The target is a nucleotidyltransferase family protein from Cyanobacteriota: MEASAQSLAHRDKVLAQLSQLKRTLAEQYAVDQIGIFGSVARGNVHAESDIDVVVHMQPDMLKRACLKAELETIFGCPVDVVRYWDGMNPYLKRRIDLEAVYV

The starting minibinder: SKKKLKKKLKKSVKFLEKLKKGIEDEYGAEALSALLAFIDDALYAFKKDIKNIKDVEKIQKLIEVALKELAEKIKKSGVNSKYRKKVIDFMNQ

Modelled complex:
Amino acid sequence: MEASAQSLAHRDKVLAQLSQLKRTLAEQYAVDQIGIFGSVARGNVHAESDIDVVVHMQPDMLKRACLKAELETIFGCPVDVVRYWDGMNPYLKRRIDLEAVYV
Amino acid sequence: SKKKLKKKLKKSVKFLEKLKKGIEDEYGAEALSALLAFIDDALYAFKKDIKNIKDVEKIQKLIEVALKELAEKIKKSGVNSKYRKKVIDFMNQ
């Protein structure tokens, strides 16, 4: 119960921070949509867990890497940035479709 | 040179395709979907650059960044360490 409440508070903090950054990130990285998925989005983990971030953007591995590094600095924990596209791994695509919380 | 970079991109594509197949054969496509999705995104990006190399230095950096991140994702995924070693060995060629 207490661990679940802490996990939801962490998720909400991450979402709030991401929402505040959305416009800047869209301009800097040409990101159309940004959200989280995975264990943080589900409320299953506490602070210091990796944050899974989903982005809708054109394929650009350097911009994606820079975005990852910037988010790691902002959140103070590891961040994994996944680009959403129609031809992506169908199991991951389905997982994101079910779990993602976009800001 | 653009010619040398195009050859390295083609080698990198072949390497990633073989790596992906090895991981899929051993673990299946669902359990490591995030790792496999990263490999697919890198493959898509490298194949696109083969067709139109505009900035040699930028594309060389892109290859380095992608392979370093791949090695880290393999490490975090808990898969057989041979796959991370294959990536590191390829990077050092």
């Amino acid at each position: 119960m207490e661990a679940s409440a802490q996990s939801l508070a962490h998720r909400d903090k991450v979402l709030a921070q991401l929402s505040q950054l959305k416009r800047t990130l869209a301009e800097q990285y040409a990101v159309d949509q940004i959200g989280i998925f995975g264990s943080v989005a589900r409320g299953n983990v506490h602070a210091e867990s990796d944050i899974d971030v989903v982005v809708h953007m054109q394929p650009d591995m350097l911009k994606r890497a820079c975005l990852k590094a910037e988010l790691e600095t902002i959140f103070g924990c590891p961040v994994d940035v996944v680009r959403y596209w129609d031809g992506m791994n169908p199991y991951l695509k389905r997982r994101i479709d079910l779990e993602a919380v976009y800001v | 040179s653009k010619k040398k970079l195009k050859k390295k991109l083609k080698k990198s594509v072949k390497f990633l395709e073989k790596l992906k197949k090895g991981i899929e054969d051993e673990y299946g496509a669902e359990a490591l979907s995030a790792l496999l999705a990263f490999i697919d995104d890198a493959l898509y990006a490298f194949k696109k650059d083969i067709k139109n190399i505009k900035d040699v230095e930028k594309i060389q950096k892109l290859i380095e960044v992608a392979l370093k991140e791949l090695a880290e994702k393999i490490k975090k995924s808990g898969v057989n360490s041979k796959y991370r070693k294959k990536v590191i060995d390829f990077m050092n060629q």

The structures and binding effects described here may be plausible, but all were computed and none measured.

The first design combined the binder swaps E30I and K58W, and was predicted to perform far worse against the target than the starting sequence. Ile30 still lay against target Tyr91 and Trp58 against target Leu62, but binder Ala29 lost its backbone hydrogen bond to target Asn89. A disturbed binder loop may have contributed, though neither swap was tested alone.

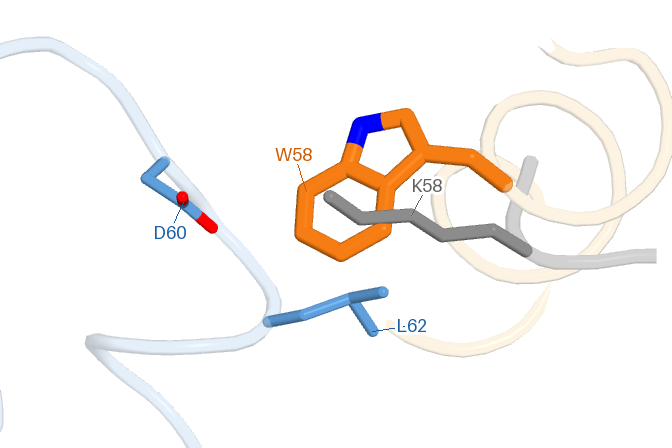
K58W beside target Asp60 and Leu62, with the old side chain in gray, the new one in orange and target residues in blue. These views use one predicted model apiece and draw its polar contacts as dashes; a bond that most other predictions lack is treated as absent in the text.

With K58Y and K61I, both in binder helix 3, there was reason to expect stronger binding. Tyr58 kept the lysine's contact with target Leu62 and added a hydrogen bond to target Asp60. Ile61 settled against that same leucine, which Lys61 had only grazed, while binder Ala42 and Ala45 came up against target Met61. Better coverage of this greasy patch probably helped, and the design became the current lead.

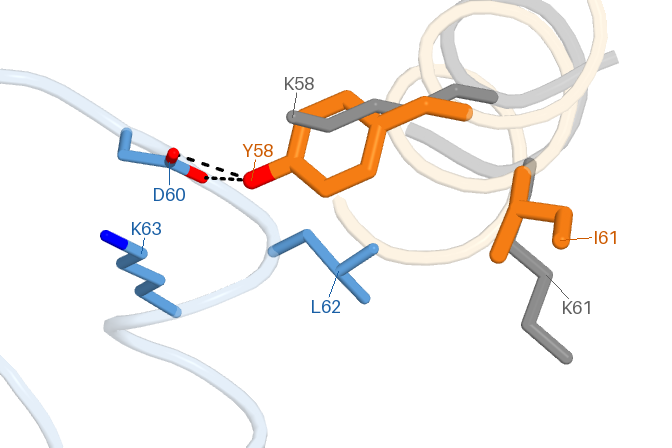
K58Y and K61I with target Asp60, Leu62 and Lys63.

Edited by F46Y in helix 2, the binder was expected to bind less strongly than the current lead. Phe46 had just brushed target Met61, and the tyrosine found no lasting partner, so its added hydroxyl apparently had nothing to offer there.

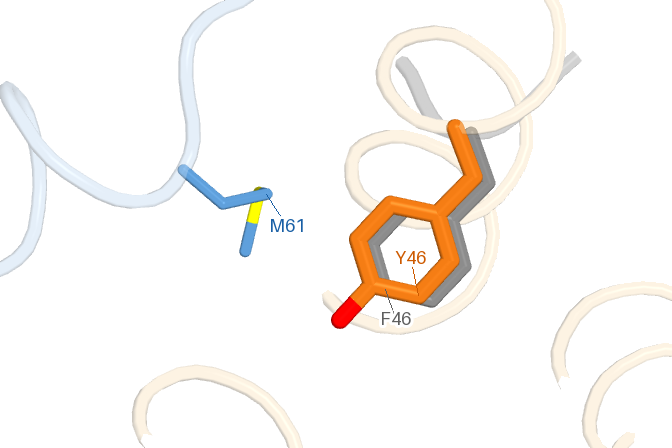
F46Y near target Met61.

So here was the deal with K73D: it bound far worse in the prediction. Binder Lys73 had formed a salt bridge with target Asp80, and the swap left two negative charges side by side. Repulsion was the likely culprit, and several helix 2 contacts disappeared too.

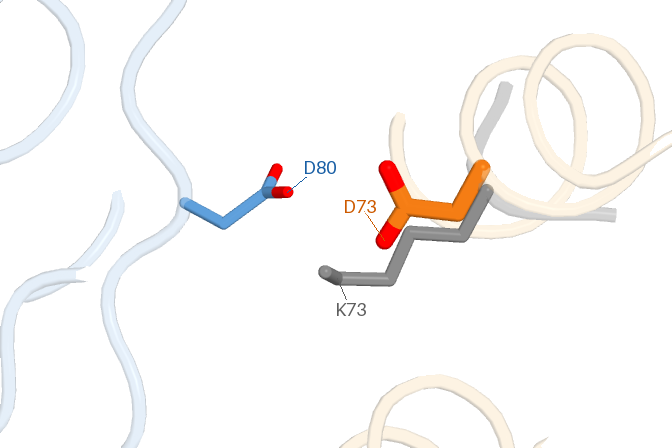
K73D and target Asp80.

For Y58R plus K68N versus the current lead, the predicted advantage went to the lead. Binder Arg58 made a salt bridge with target Asp60 but gave up the ring's packing against target Asp60 and Leu62. Binder position 68 had no stable contact before or after.

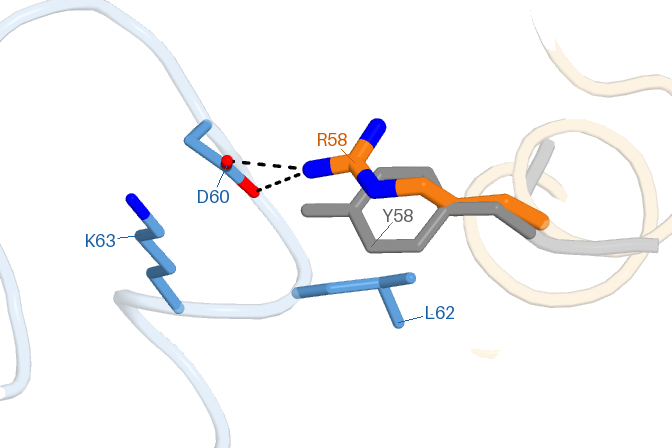
Y58R alongside target Asp60, Leu62 and Lys63.

L62H with V65L made the binder's computed binding far worse. His62 hydrogen-bonded to the backbone of target Met61, and Leu65 reached target Ala65 as well as target Leu62, so the contacts alone did not explain the drop. Burying a polar histidine where leucine had sat, or crowding from the larger Leu65, could have been responsible.

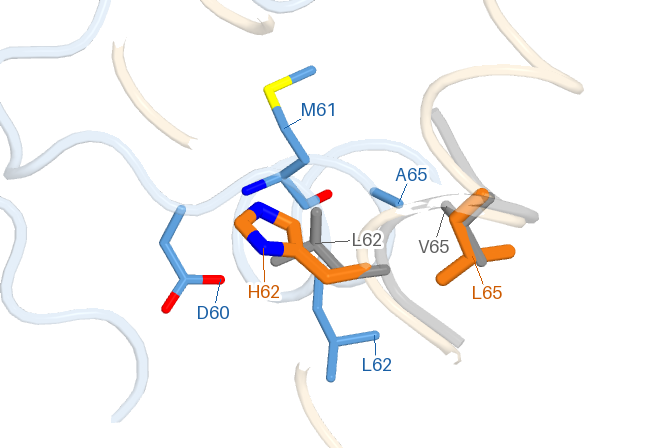
L62H and V65L among target Asp60, Met61, Leu62 and Ala65.

The design carrying Y58R alone was predicted to perform worse than the current lead. Arg58 paired with target Asp60 and this time still touched target Leu62, yet binder Ala42 and Ala45 again lost their contacts. The earlier decline therefore did not require K68N, and a salt bridge seemed a poor substitute for a ring that both packed and hydrogen-bonded.

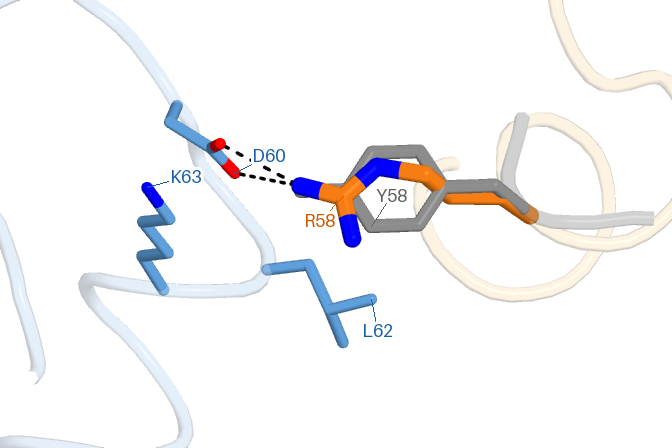
Y58R on its own, with target Asp60, Leu62 and Lys63.

D41L together with A42G gave reason to expect much weaker binding. Binder Asp41 had formed a salt bridge with target Arg83, and Ala42 had rested on target Met61, but the variant could not be placed reliably on the target. Either the lost charge or a helix loosened by glycine might account for that.

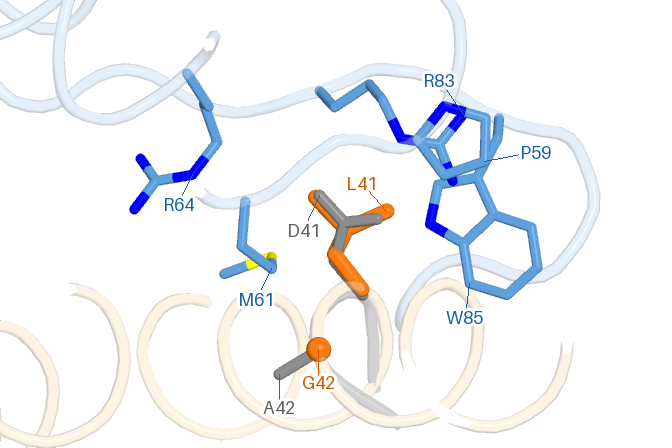
D41L and A42G laid onto the earlier design's pose, near target Pro59, Met61, Arg64, Arg83 and Trp85.

With Y44F, the binder was expected to hold the target less strongly. Phe44 lay against target Pro59 and Trp85 just as the tyrosine had, so the contacts offered no explanation. Since only the hydroxyl was removed, the site may have preferred some polarity.

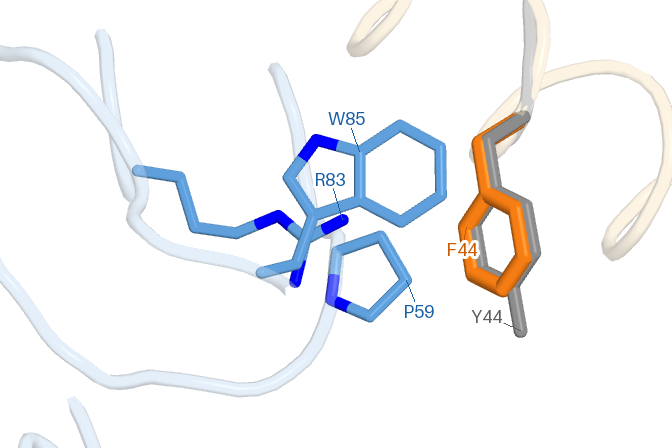
Y44F with target Pro59, Arg83 and Trp85.

The story with A29K plus K76W was far worse predicted binding. Lys29 preserved the alanine's contacts with target Asn89 and Tyr91, while Trp76 lost the lysine's faint contact with target Asp50. Binder Lys73 also ended up near the like charge of target Arg64. That may have hurt, but the blame could not be assigned to one swap.

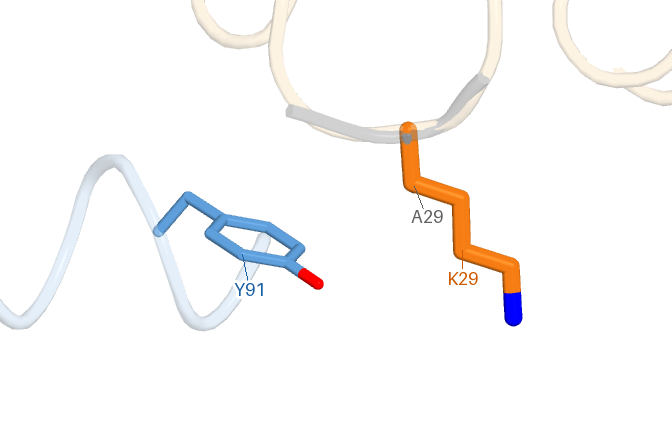
A29K next to target Tyr91.

E69D with K76L versus the current lead came out heavily in the lead's favor for modelled binding. Binder Glu69 had made a salt bridge with target Arg64, and Lys76 had skimmed target Asp50. The variant had no trustworthy bound arrangement, so it was only a guess that the shorter aspartate failed to reach its partner.

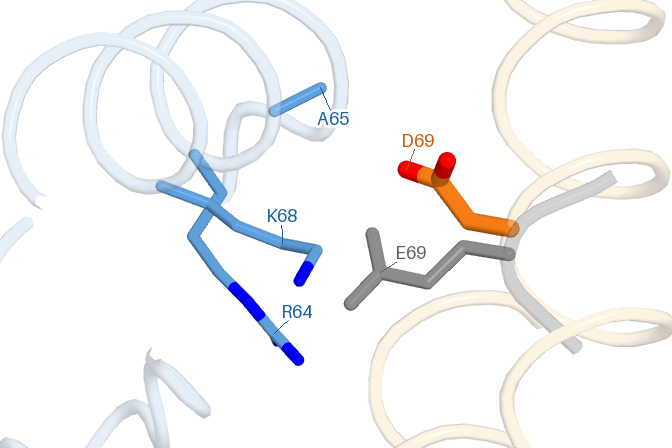
E69D near target Arg64, Ala65 and Lys68.

A42I made the binder much worse in computed binding. The alanine had fitted against target Met61, whereas the bigger isoleucine hardly touched it, and binder Ala45 came away from target Pro59 and Met61. A branched side chain probably propped helix 2 off the surface.

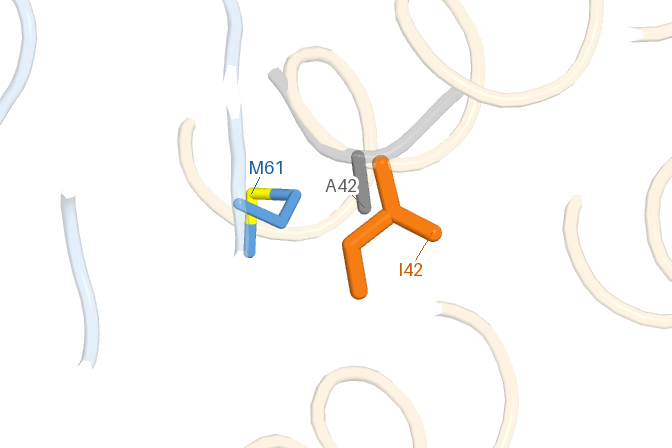
A42I beside target Met61.

Against the target, the design with F38E and L62M was predicted to perform better than the current lead. Phe38 had leaned on target Met61 and Arg64, and Glu38 instead formed a salt bridge with that arginine. Binder Asp41 joined it there, while binder Glu69 switched to target Lys68. Met62 kept the leucine's contacts with target Met61 and Leu62. Charge pairing looked a plausible reason, although the swaps were never separated, and both went forward in the new lead.

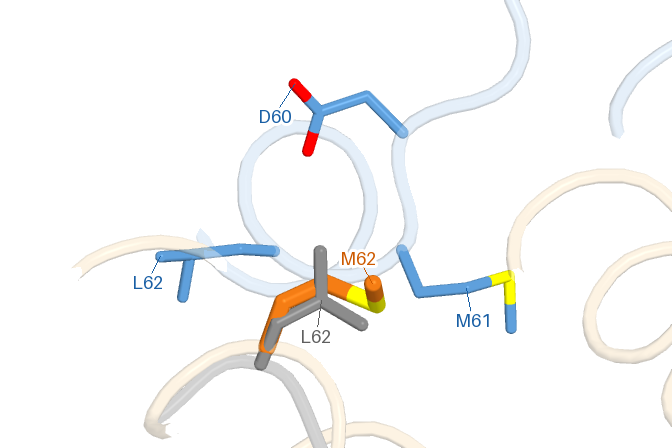
L62M with target Asp60, Met61 and Leu62.

For A34V with M62F, there was reason to expect far weaker binding. Val34 made fuller contact with target Leu92 than the alanine had, but Phe62 lost target Leu62, and binder Tyr58 no longer packed against target Asp60. The rigid ring may have fitted poorly where methionine could bend.

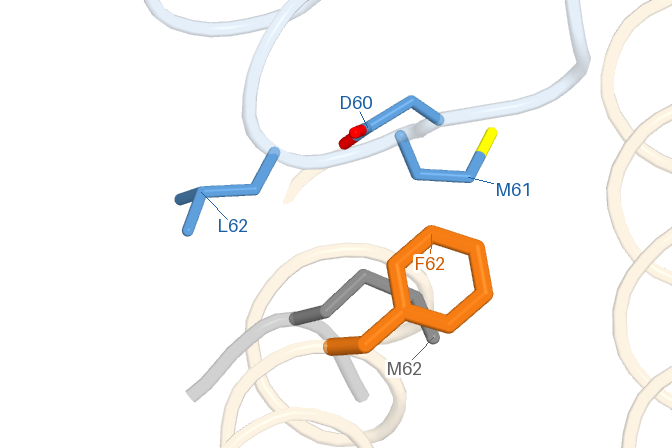
M62F with target Asp60, Met61 and Leu62.

Given Y44I and Y58F, the binder was expected to bind much less strongly. Ile44 still met target Pro59 and Trp85, but Phe58 lacked the hydrogen bond to target Asp60 and scarcely reached target Leu62. Binder Ile61 and Val65 lost that leucine too. The Tyr58 hydroxyl may have steadied this stretch of helix 3, though Y44I could have shared the blame.

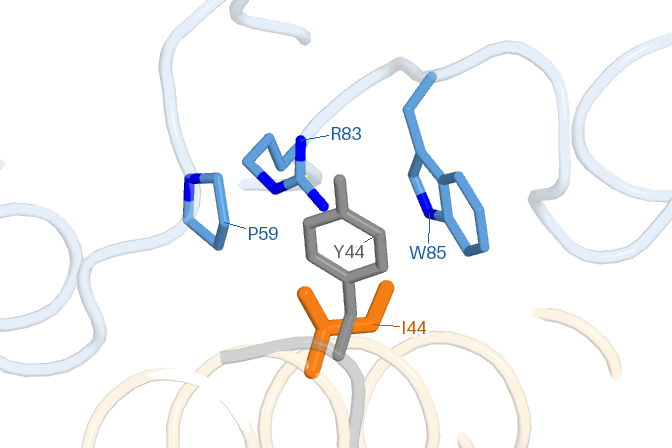
Y44I near target Pro59, Arg83 and Trp85.

The deal with E69Y was that it bound far worse in the prediction. Tyr69 touched target Met61 and Lys68 and hydrogen-bonded to target Asp80, but the glutamate's salt bridge was gone, and binder Asp41, Ala42 and Ala45 all lost packing. The ring seemed to win its contacts at the expense of helix 2.

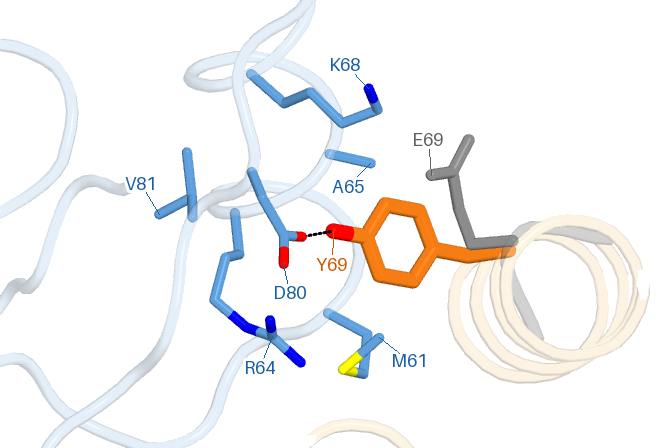
E69Y among target Met61, Arg64, Lys68 and Asp80.

In Y44D versus the current lead, the predicted binding advantage went to the variant. Asp44 kept the tyrosine's contacts with target Pro59 and Trp85 and added a salt bridge to target Arg83. Binder Asp40 gained a hydrogen bond to the backbone of target Asn89, and binder Glu69 returned to target Arg64. A preference for polarity beside target Arg83 would also fit the earlier phenylalanine and isoleucine results. This design became the current lead.

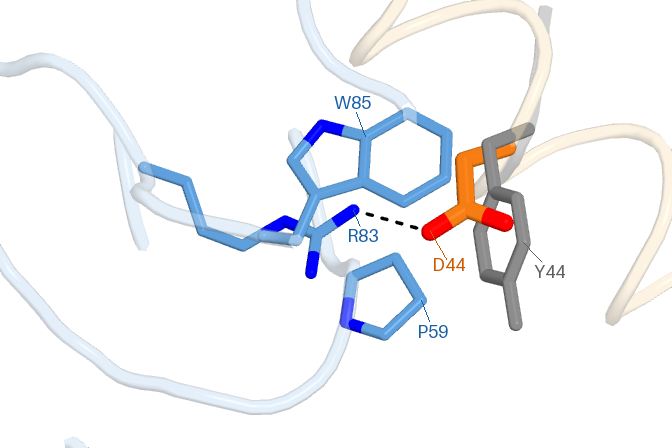
Y44D with target Pro59, Arg83 and Trp85.

M62S left computed binding about the same. The small serine only brushed target Met61 and Leu62, where methionine had packed, and binder Val65 lost target Leu62. Binder Ala45 regained target Met61, perhaps compensating. The current lead kept Met62.

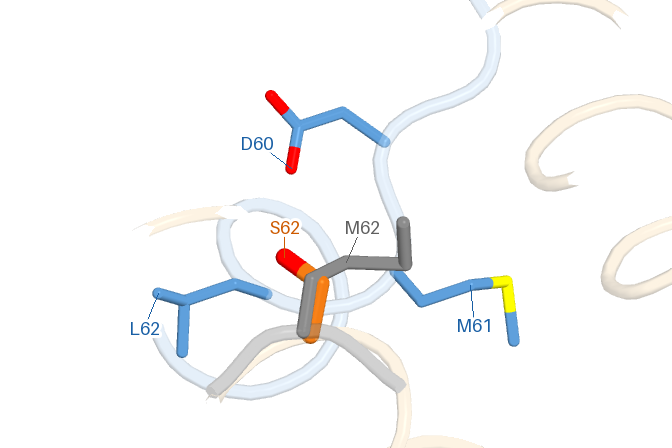
M62S beside target Asp60, Met61 and Leu62.

The design with E30I and A45L was predicted to perform far worse than the current lead. Ile30 stayed on target Tyr91, and Leu45 reached target Met61 as well as Pro59, but binder Ala29 and Asp40 lost their hydrogen bonds to target Asn89. The Ala29 bond had also vanished in the other E30I design, which cast suspicion on that swap, although the bulk of Leu45 might equally have shifted the helix.

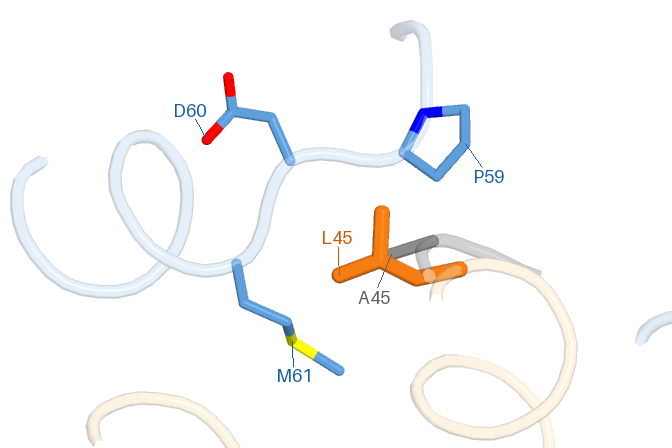
A45L near target Pro59, Asp60 and Met61.

The best design overall carried F38E, Y44D, K58Y, K61I and L62M. It ranked far above the start in predicted binding, with a confidently modelled interface.

Its sequence: SKKKLKKKLKKSVKFLEKLKKGIEDEYGAEALSALLAEIDDALDAFKKDIKNIKDVEYIQIMIEVALKELAEKIKKSGVNSKYRKKVIDFMNQ

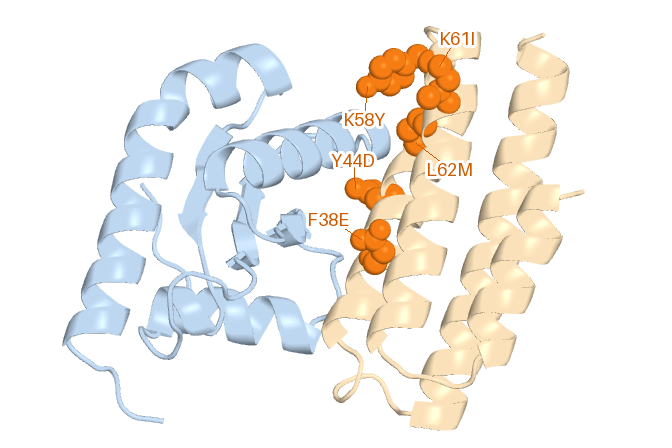
The whole final complex, with the target in pale blue, the binder in pale orange and side chains that differ from the start as orange spheres.

For this target, the predictions favored acidic side chains facing target Arg64 and Arg83, supplied by binder Glu38, Asp41, Asp44 and Glu69. They also favored nonpolar cover over target Pro59, Met61 and Leu62, with small alanines at binder positions 42 and 45 and the larger Ile61 and Val65 on helix 3. Tyrosine did best at binder position 58, where it could pack on target Leu62 and hydrogen-bond to target Asp60. Binder position 62 accepted methionine or serine, while the paired swaps that put a ring there fared badly. Binder Ala29, Glu30 and Asp40 held the region around target Asn89 and Tyr91.

The predictions argued against an acid at binder position 73, extra bulk where helix 2 lay close to the target, a purely hydrophobic residue at binder position 44, and a large ring in place of binder Glu69. Larger side chains often gained a contact while their neighbors lost others, so the favored swaps matched the target's charge or filled out its packing while leaving most of the surrounding interface in place.